# A nanobody against the UPF0102 protein SAMN05421820_110175

Let us begin with a tryptophan. It sits in a loop near the end of our target, the UPF0102 protein SAMN05421820_110175, and it is the only one in the site we are looking at. The site also takes in a helical face, where charged and nonpolar side chains mingle, and a piece of strand.

Here is the target: MALHNELGKRGEGIAREYLEDAGYRILNVNWKYARAEVDVIAEQGGKLIFVEVKTRTSIDYGHPEDFVDRKKEKQLEFASAAYIEMKNHQGEVRFDIIAIVFENKDLYKINHIEDAFWPS

And here is the starting nanobody: EVQLVESGGGLVQPGGSLTLSCAASGFTFSDYLMAWYRQAPGKKRELVAGVNRHGYTEYMDSVKGRFTISRDNAKNSVYLQMNSLRAEDTAVYYCAALLPVGGKRLKLYWGQGTLVTVSS

Backbone model:
Amino acid sequence: MALHNELGKRGEGIAREYLEDAGYRILNVNWKYARAEVDVIAEQGGKLIFVEVKTRTSIDYGHPEDFVDRKKEKQLEFASAAYIEMKNHQGEVRFDIIAIVFENKDLYKINHIEDAFWPS
Amino acid sequence: EVQLVESGGGLVQPGGSLTLSCAASGFTFSDYLMAWYRQAPGKKRELVAGVNRHGYTEYMDSVKGRFTISRDNAKNSVYLQMNSLRAEDTAVYYCAALLPVGGKRLKLYWGQGTLVTVSS
């Protein structure tokens, strides 16, 4: 397995644990609709949160806006629309990015960007 | 008040074509995901196609290549061109929008639906 694939899998695990520790309930992981995939779908306080997990090393860490991907944004929008109806969700939805920035294999930082795809 | 008004449904033979229209009002149309859903008898409502604010489109697998979603931001309208229609496309088709509720949290809003029947 390539090193980047290993970090990606670790990053997804780290993100799920972070969310659970922060009081989110994990509903699905790696959920797919058509060609879209959502890394984590979570619930908190009646809201659905669709999460994209990004893994990076400290060398390629950038500004928070570097995590916004218009192609991925459309995929999350479509997947969320499908998921909302499938679960008959009546509340609000949110789109987040969780960036896991590895300093080395054992050391990382978590950057949780809420409402990542909407204009502030 | 958000309004989504579908039109263009009807009876069509297999292999035929039909264009659905949805006129939208009560929100800044160009800013949000517009979508078509359908609900066949005895089935759950499912996302058929979407077009986001940037013009990117996505389709459920079974309609890709046959259906085309488009938007006209000047007319506040979204369309679904349906070609090569099949019996399994028979459903009530709903226009939908993913719109804000109290700021940046989003929720699905629905039209009344328009019936498409594909039958010989």
């Amino acid at each position: 397995m390539a090193l980047h694939n290993e970090l990606g899998k670790r990053g997804e695990g780290i993100a799920r644990e972070y969310l659970e520790d922060a009081g989110y309930r994990i509903l699905n992981v790696n959920w797919k609709y058509a060609r879209a995939e959502v890394d984590v779908i979570a619930e908190q306080g009646g809201k659905l949160i669709f999460v994209e997990v990004k893994t990076r090393t400290s060398i390629d860490y950038g500004h928070p806006e570097d995590f916004v991907d218009r192609k991925k944004e459309k995929q999350l929008e479509f997947a969320s629309a499908a998921y909302i109806e499938m679960k008959n969700h009546q509340g609000e939805v949110r789109f987040d990015i969780i960036a896991i920035v590895f300093e080395n294999k054992d050391l990382y930082k978590i950057n949780h960007i809420e409402d990542a795809f909407w204009p502030s | 008040e958000v309004q989504l008004v579908e039109s263009g449904g009807g009876l069509v033979q297999p292999g035929g074509s039909l264009t659905l229209s949805c006129a939208a009002s009560g929100f800044t149309f160009s800013d949000y995901l517009m979508a078509w859903y359908r609900q066949a008898p005895g089935k759950k409502r499912e996302l058929v196609a979407g077009v986001n604010r940037h013009g990117y489109t996505e389709y459920m697998d079974s309609v890709k290549g046959r259906f085309t979603i488009s938007r006209d931001n000047a007319k506040n309208s979204v369309y679904l061109q349906m070609n090569s229609l099949r019996a399994e496309d028979t459903a009530v088709y709903y226009c939908a929008a993913l719109l804000p509720v109290g700021g940046k949290r989003l929720k699905l809003y629905w039209g009344q639906g328009t019936l498409v029947t594909v039958s010989s």

Everything I describe, structures and binding outcomes alike, is computed rather than measured. Residues are numbered sequentially along each chain, with no antibody numbering scheme. Mutations are always in the binder, and each variant is built on and compared with the best design so far, which I call the reference.

Variant 1. With Thr57Val, in CDR2, the predicted hold on the target is neither firmer nor looser than that of the reference. Threonine only grazes target Lys74, while valine forms a backbone hydrogen bond to it. Such a bond needs no particular side chain, and it brings no evident advantage here. We keep threonine.

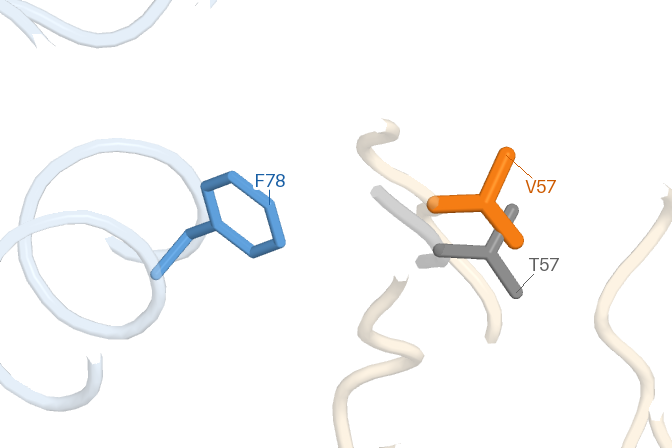
Thr57Val is shown near target Phe78, with the old side chain gray, the new one orange and the target's residues blue. Throughout, dashed lines are the polar contacts of just the one model drawn; the description keeps to bonds found in a majority of the models.

Variant 2. The binder is changed by Tyr56Glu, in CDR2, and what follows is a predicted enhancement of binding. Both side chains lie against target Lys74, so the contacts alone explain little. My inference is that an acid suits the positive neighborhood of target Lys74 and Arg70 better than an aromatic ring does. This becomes the reference.

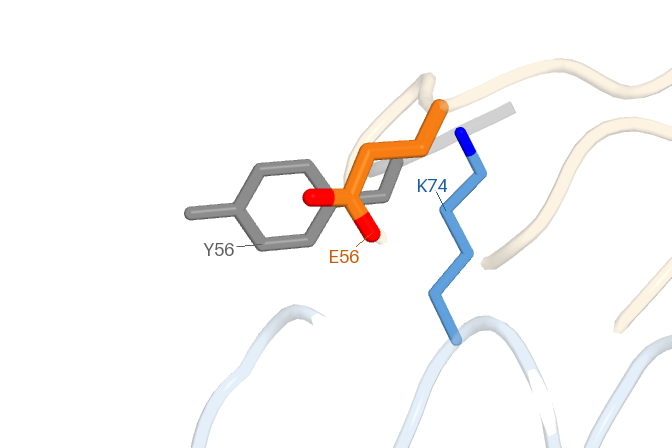
Tyr56Glu is shown beside target Lys74.

Variant 3. For this binder, Arg105Gly in CDR3 is predicted to be roughly binding-neutral. Arginine hydrogen-bonds to the backbone of target Gln90 and lies along Gly91 and Glu92, whereas glycine hardly reaches the target. Meanwhile, binder Val101 moves against target Glu92, and binder Tyr37 and Leu47 against target Ala81, which may compensate. We leave the reference alone.

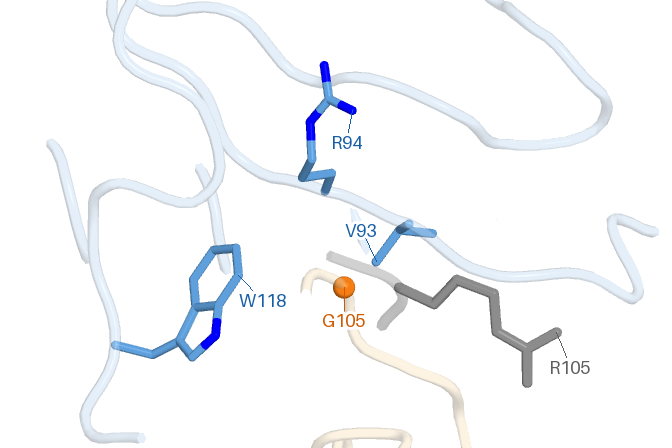
Arg105Gly is shown with target Val93, Arg94 and Trp118, the old binder laid onto the new pose.

Variant 4. One would expect Asn52Gly, in CDR2, to bind the target more weakly than the reference does. Asparagine hydrogen-bonds to Glu77 on the target's helix, and glycine keeps no lasting contact. Binder Glu58 also loses its salt bridge to target Lys74, suggesting that the small amide helps position its neighbors. Asparagine stays.

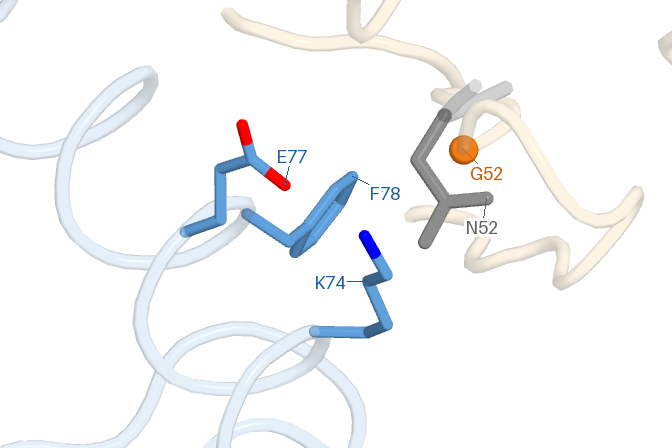
Asn52Gly is shown with target Lys74, Glu77 and Phe78.

Variant 5. If Glu56Asp, Arg105Gly and Leu108Ile are tested together, they are predicted to come out about level with the reference. Aspartate stays against target Lys74 and adds a salt bridge to Arg70. In CDR3, glycine gives up the target's Gln90 to Glu92 loop, and isoleucine trades leucine's contact with target Glu85 for a brush with Ile84. Gains and losses may cancel, and we carry none of these forward.

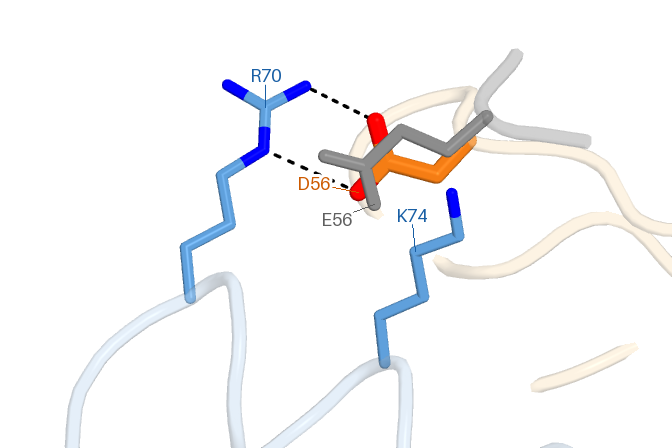
Glu56Asp is shown with target Arg70 and Lys74.

Variant 6. Now Arg53Ile, Gly103Arg and Leu108Arg against the reference: predicted binding is far weaker. Beforehand, binder Arg53 skims target Pro119 and Ser120, binder Gly103 has no regular partner, and binder Leu108 rests on target Glu85. Afterward, the nanobody cannot be placed reliably, so I have no new contacts to interpret and cannot single out a mutation. The reference stands.

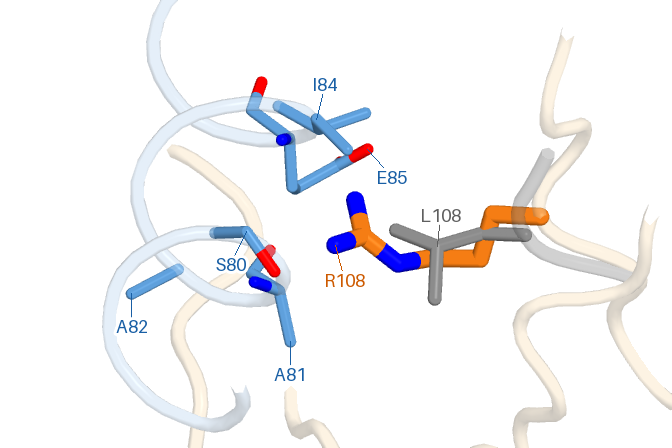
Leu108Arg is shown with target Ala81, Ile84 and Glu85, the variant laid onto the earlier design's pose.

Variant 7. Judged against the reference, the modelled hold of Leu98Trp, in CDR3, is much looser. Leucine sits over target Ala81, while tryptophan meets Ser80 and Ile84 instead. Binder Arg53 gains a hydrogen bond to target Ser120, evidently not enough to compensate. The indole may be too bulky for the space over that small alanine, so we retain leucine.

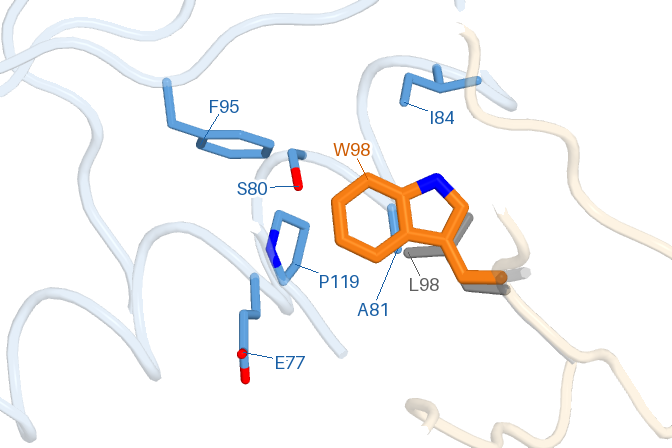
Leu98Trp is shown among target residues including Ser80, Ala81 and Ile84.

Variant 8. We make Gly50Asp, Lys104Arg and Leu106Tyr, and the computed result is severely impaired binding. In the reference, binder Gly50 just reaches target Phe78. Binder Lys104 pairs backbones with target Val93 and forms a salt bridge to Asp115, while binder Leu106 nestles against target Val93, Phe95 and Trp118. The variant has no dependable placement. Crowding or misplaced polarity is plausible, but I cannot say at which position. We discard the set.

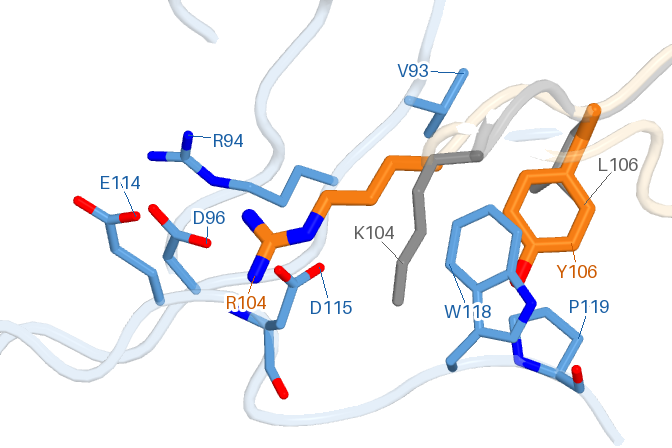
Leu106Tyr and Lys104Arg are shown with target Val93, Asp115 and Trp118, the variant laid onto the earlier design's pose.

Variant 9. Leu33Tyr, in CDR1, is predicted to help binding. Leucine touches target Glu77 and Phe78, and tyrosine keeps only Glu77, so the local contacts do not explain the gain. Elsewhere, binder Leu47, Glu56 and Asp61 pick up target Ala81, Arg70 and Ala34 respectively, while binder Leu106 leaves target Phe95. Perhaps the larger ring seats the whole nanobody more favorably. This is our new reference.

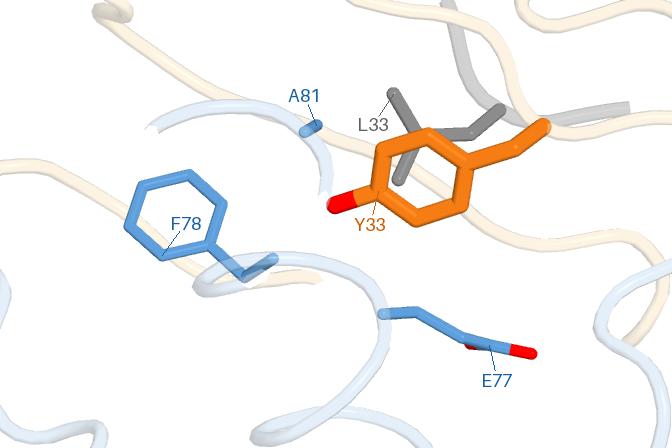
Leu33Tyr is shown with target Glu77, Phe78 and Ala81.

Variant 10. With Leu98Trp, Lys104Gly and Arg105Gly, all in CDR3, one would expect much weaker binding. No trustworthy complex emerges. The glycines remove the lysine that meets target Asp115 and Trp118 and the arginine beside target Gly91 and Glu92, while tryptophan replaces a leucine grazing target Ile84. Leu98Trp already fares badly alone, so we cannot infer how much the lysine matters. Nothing carries forward.

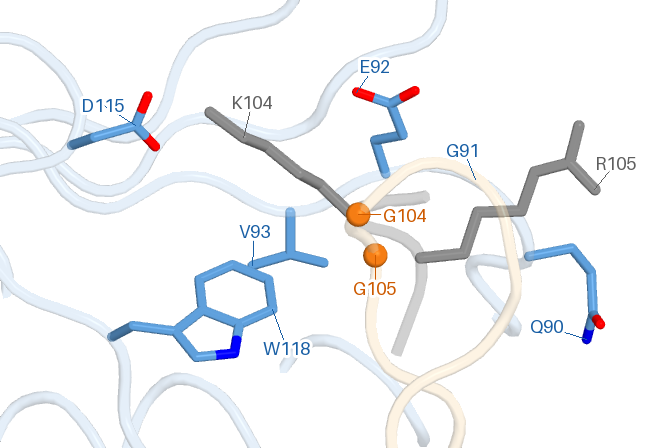
Lys104Gly and Arg105Gly are shown with target Glu92, Asp115 and Trp118, the variant laid onto the earlier design's pose.

Variant 11. Put His54Arg, Glu56Asp and Leu108Tyr to the test, and they are expected to come out ahead of the reference. Arginine keeps histidine's contact with target Arg70, despite their like charges, and adds a salt bridge to target Glu73. Aspartate preserves glutamate's salt bridge to Arg70. Tyrosine covers target Ile84 and Glu85 as leucine does, but also reaches Ala81 and hydrogen-bonds to its backbone. The credit belongs to the set, which becomes the reference.

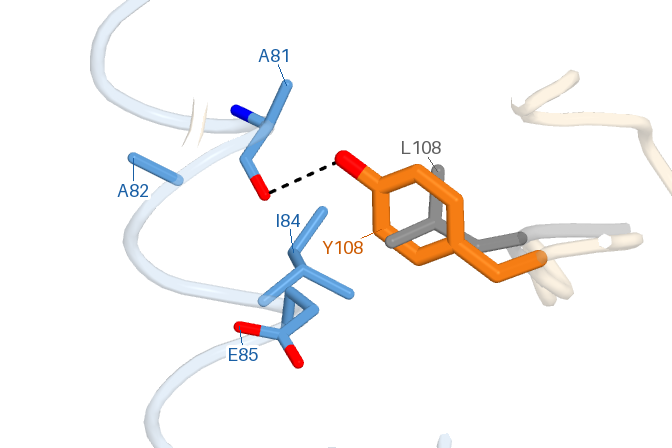
Leu108Tyr is shown with target Ala81, Ala82, Ile84 and Glu85.

Variant 12. Next, the binder's Tyr33His versus the reference: far weaker, by prediction. Tyrosine now spans target Glu77, Ala81 and Ser120, whereas histidine meets only Phe78. Binder Tyr37 also loses its hydrogen bond to target Ala81, and binder Arg54 its salt bridge to target Glu73. I infer that the smaller, more polar ring cannot support the same seating on the helix. Tyrosine remains.

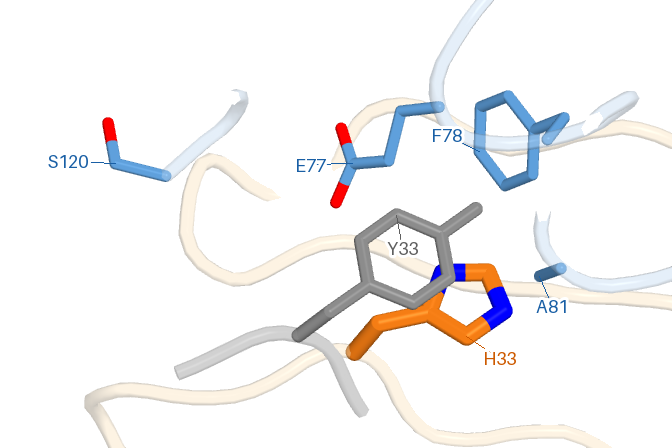
Tyr33His is shown with target Glu77, Phe78, Ala81 and Ser120.

Variant 13. The computed hold of the Tyr108Ile variant is about as firm as that of the reference. Isoleucine gives up target Ala81, hydrogen bond included, but stays against Ile84 and Glu85. Binder Leu47 now reaches target Ala81, and binder Leu106 target Ile84. A branched aliphatic side chain apparently suffices when its neighbors fill in. The reference keeps its tyrosine.

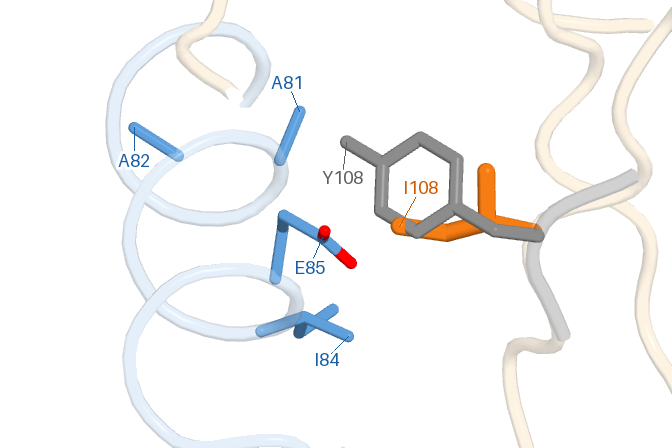
Tyr108Ile is shown with target Ala81, Ala82, Ile84 and Glu85.

Variant 14. The binder receives Arg54Gly, Asp56Glu and Arg105Leu, and a large predicted impairment follows. The outgoing residues contribute, respectively, a salt bridge to target Glu73, another to Arg70, and a hydrogen bond to the Gln90 backbone. The variant finds no convincing position on the target. Since earlier references carry Glu56, and position 105 tolerates glycine, I suspect Arg54Gly, although this variant does not isolate it. We keep the reference.

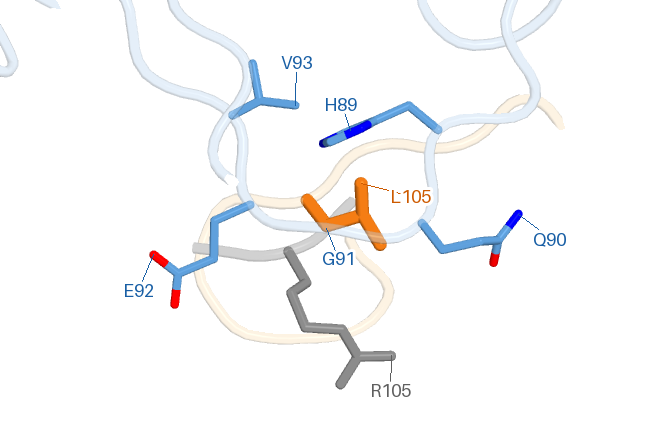
Arg105Leu is shown with the target stretch from His89 to Val93.

Variant 15. Together, Tyr33Leu, Arg54His and Asp56Tyr are predicted to hinder binding. Each restores a starting residue. Leucine touches target Glu77 and Phe78 but misses Ala81 and Ser120. Histidine loses the salt bridge to target Glu73, and tyrosine loses the one to Arg70 while staying against Lys74. A salt bridge regained between binder Glu58 and target Arg35 seems unable to cover the cost. The reference is unchanged.

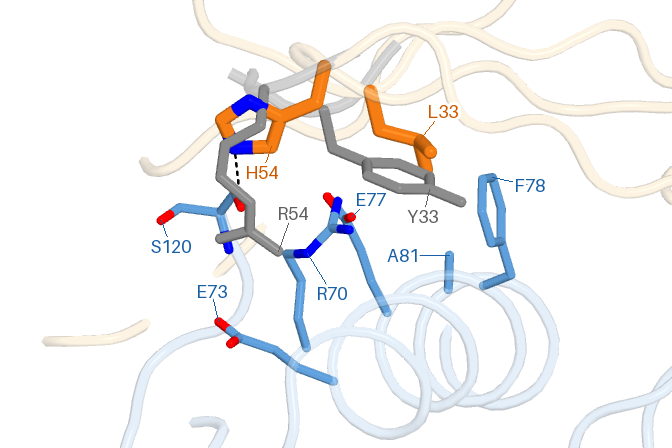
Tyr33Leu and Arg54His are shown with target residues including Arg70, Glu73, Glu77 and Phe78.

Variant 16. One would expect Asp56Met to bind less tightly than the reference. Methionine still lies against target Arg70 and Lys74, but it cannot form aspartate's salt bridge to Arg70. Binder Arg53 also loses its hydrogen bond to target Ser120. Taken with the tyrosine comparisons, this suggests that position 56 benefits from negative charge more than from bulk. We stay with aspartate.

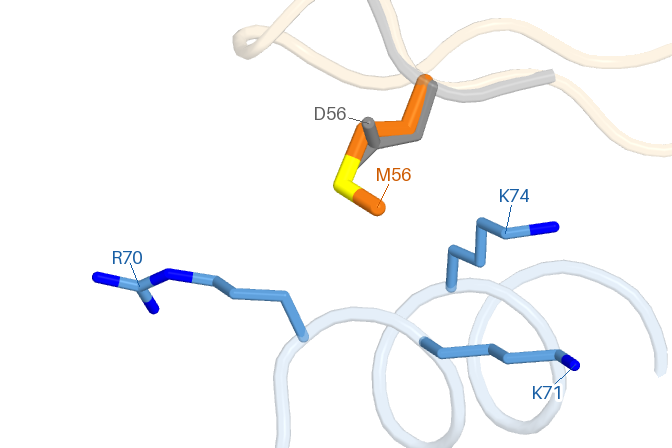
Asp56Met is shown with target Arg70, Lys71 and Lys74.

Variant 17. If Arg105Ile is tested, the prediction is that it finishes about level with the reference. Isoleucine keeps the contacts with target Gly91 and Glu92 and drops the hydrogen bond to the Gln90 backbone. As with glycine earlier, neither that bond nor the positive charge appears to contribute much. Arginine stays in place.

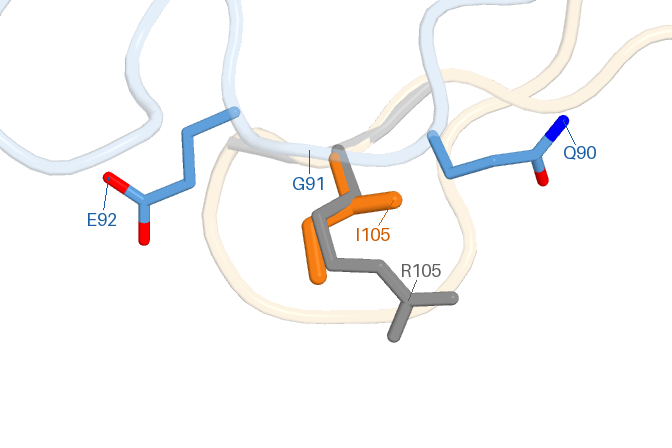
Arg105Ile is shown with target Gln90, Gly91 and Glu92.

Variant 18. Tyr108Phe against the reference: weaker modelled binding. The ring still covers target Ala81, Ile84 and Glu85, but without the hydroxyl, the hydrogen bond to the Ala81 backbone disappears. Remember that isoleucine also lacks this bond and holds level. My reading is that an aromatic ring here needs its hydroxyl to earn its space, while isoleucine fits in another way. We keep tyrosine.

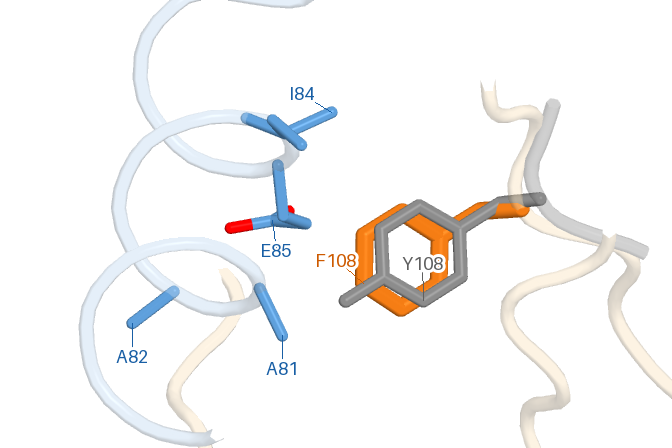
Tyr108Phe is shown with target Ala81, Ala82, Ile84 and Glu85.

Variant 19. With Asp31Asn, in CDR1, the predicted hold on the target is essentially that of the reference. Acid and amide alike make only glancing contact with target Ser120, so charge probably matters little at this edge of the interface. We do not adopt the mutation.

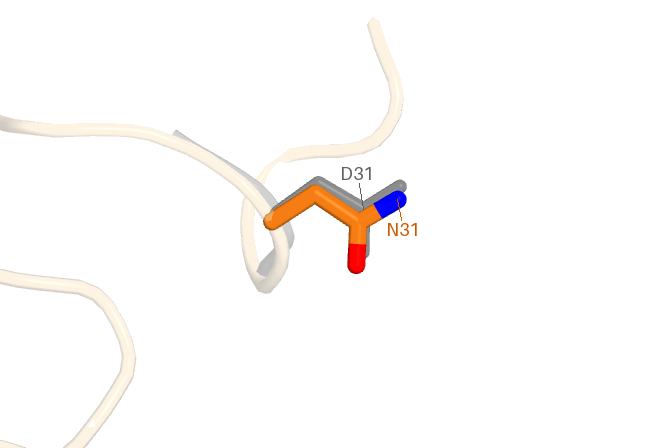
Asp31Asn is shown with no target residue close enough to be drawn.

The best design overall is therefore variant 11, which differs from the start by Leu33Tyr, His54Arg, Tyr56Asp and Leu108Tyr. Its predicted binding is far better than that of the starting nanobody, and its interface is modelled with confidence.

Here is its sequence: EVQLVESGGGLVQPGGSLTLSCAASGFTFSDYYMAWYRQAPGKKRELVAGVNRRGDTEYMDSVKGRFTISRDNAKNSVYLQMNSLRAEDTAVYYCAALLPVGGKRLKYYWGQGTLVTVSS

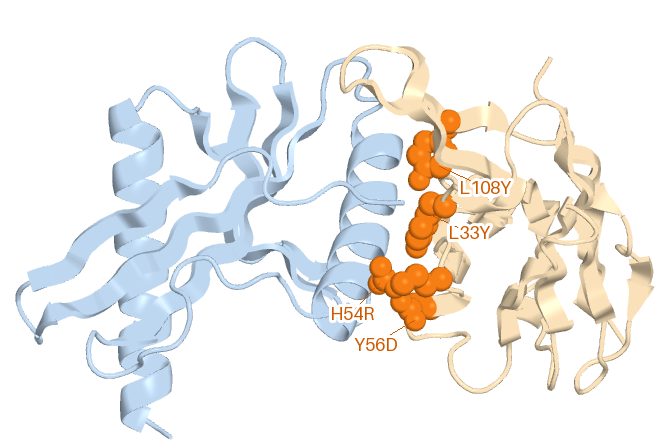
The whole final complex is shown with the target pale blue, the binder pale orange, and the side chains that differ from the start as orange spheres.

So what does this target want from a binder? Along the charged part of its helix, the predictions favor a complementary CDR2. That means an acid at binder position 56, facing target Arg70 and Lys74, and asparagine at 52, hydrogen-bonding to target Glu77. Arginine at 54, reaching target Glu73, belongs to the favored combination, though it is never tried alone.

Around target Ala81, the predictions favor a close fit: tyrosine at binder position 33, leucine at 98, and tyrosine or isoleucine at 108. Binder Lys104 and Leu106 engage the target's Val93 and Trp118 region, and framework residues Tyr37, Arg45, Leu47 and Trp110 line the target helix. The case for keeping those rests mainly on their contacts. Binder positions 31, 57 and 105 tolerate the single mutations tried.

Finally, the predictions argue against tryptophan at binder position 98, histidine at 33, glycine at 52, phenylalanine at 108, and a bulky neutral side chain at 56. They favor a binder that answers the helix's charges and covers its nonpolar patch without crowding it.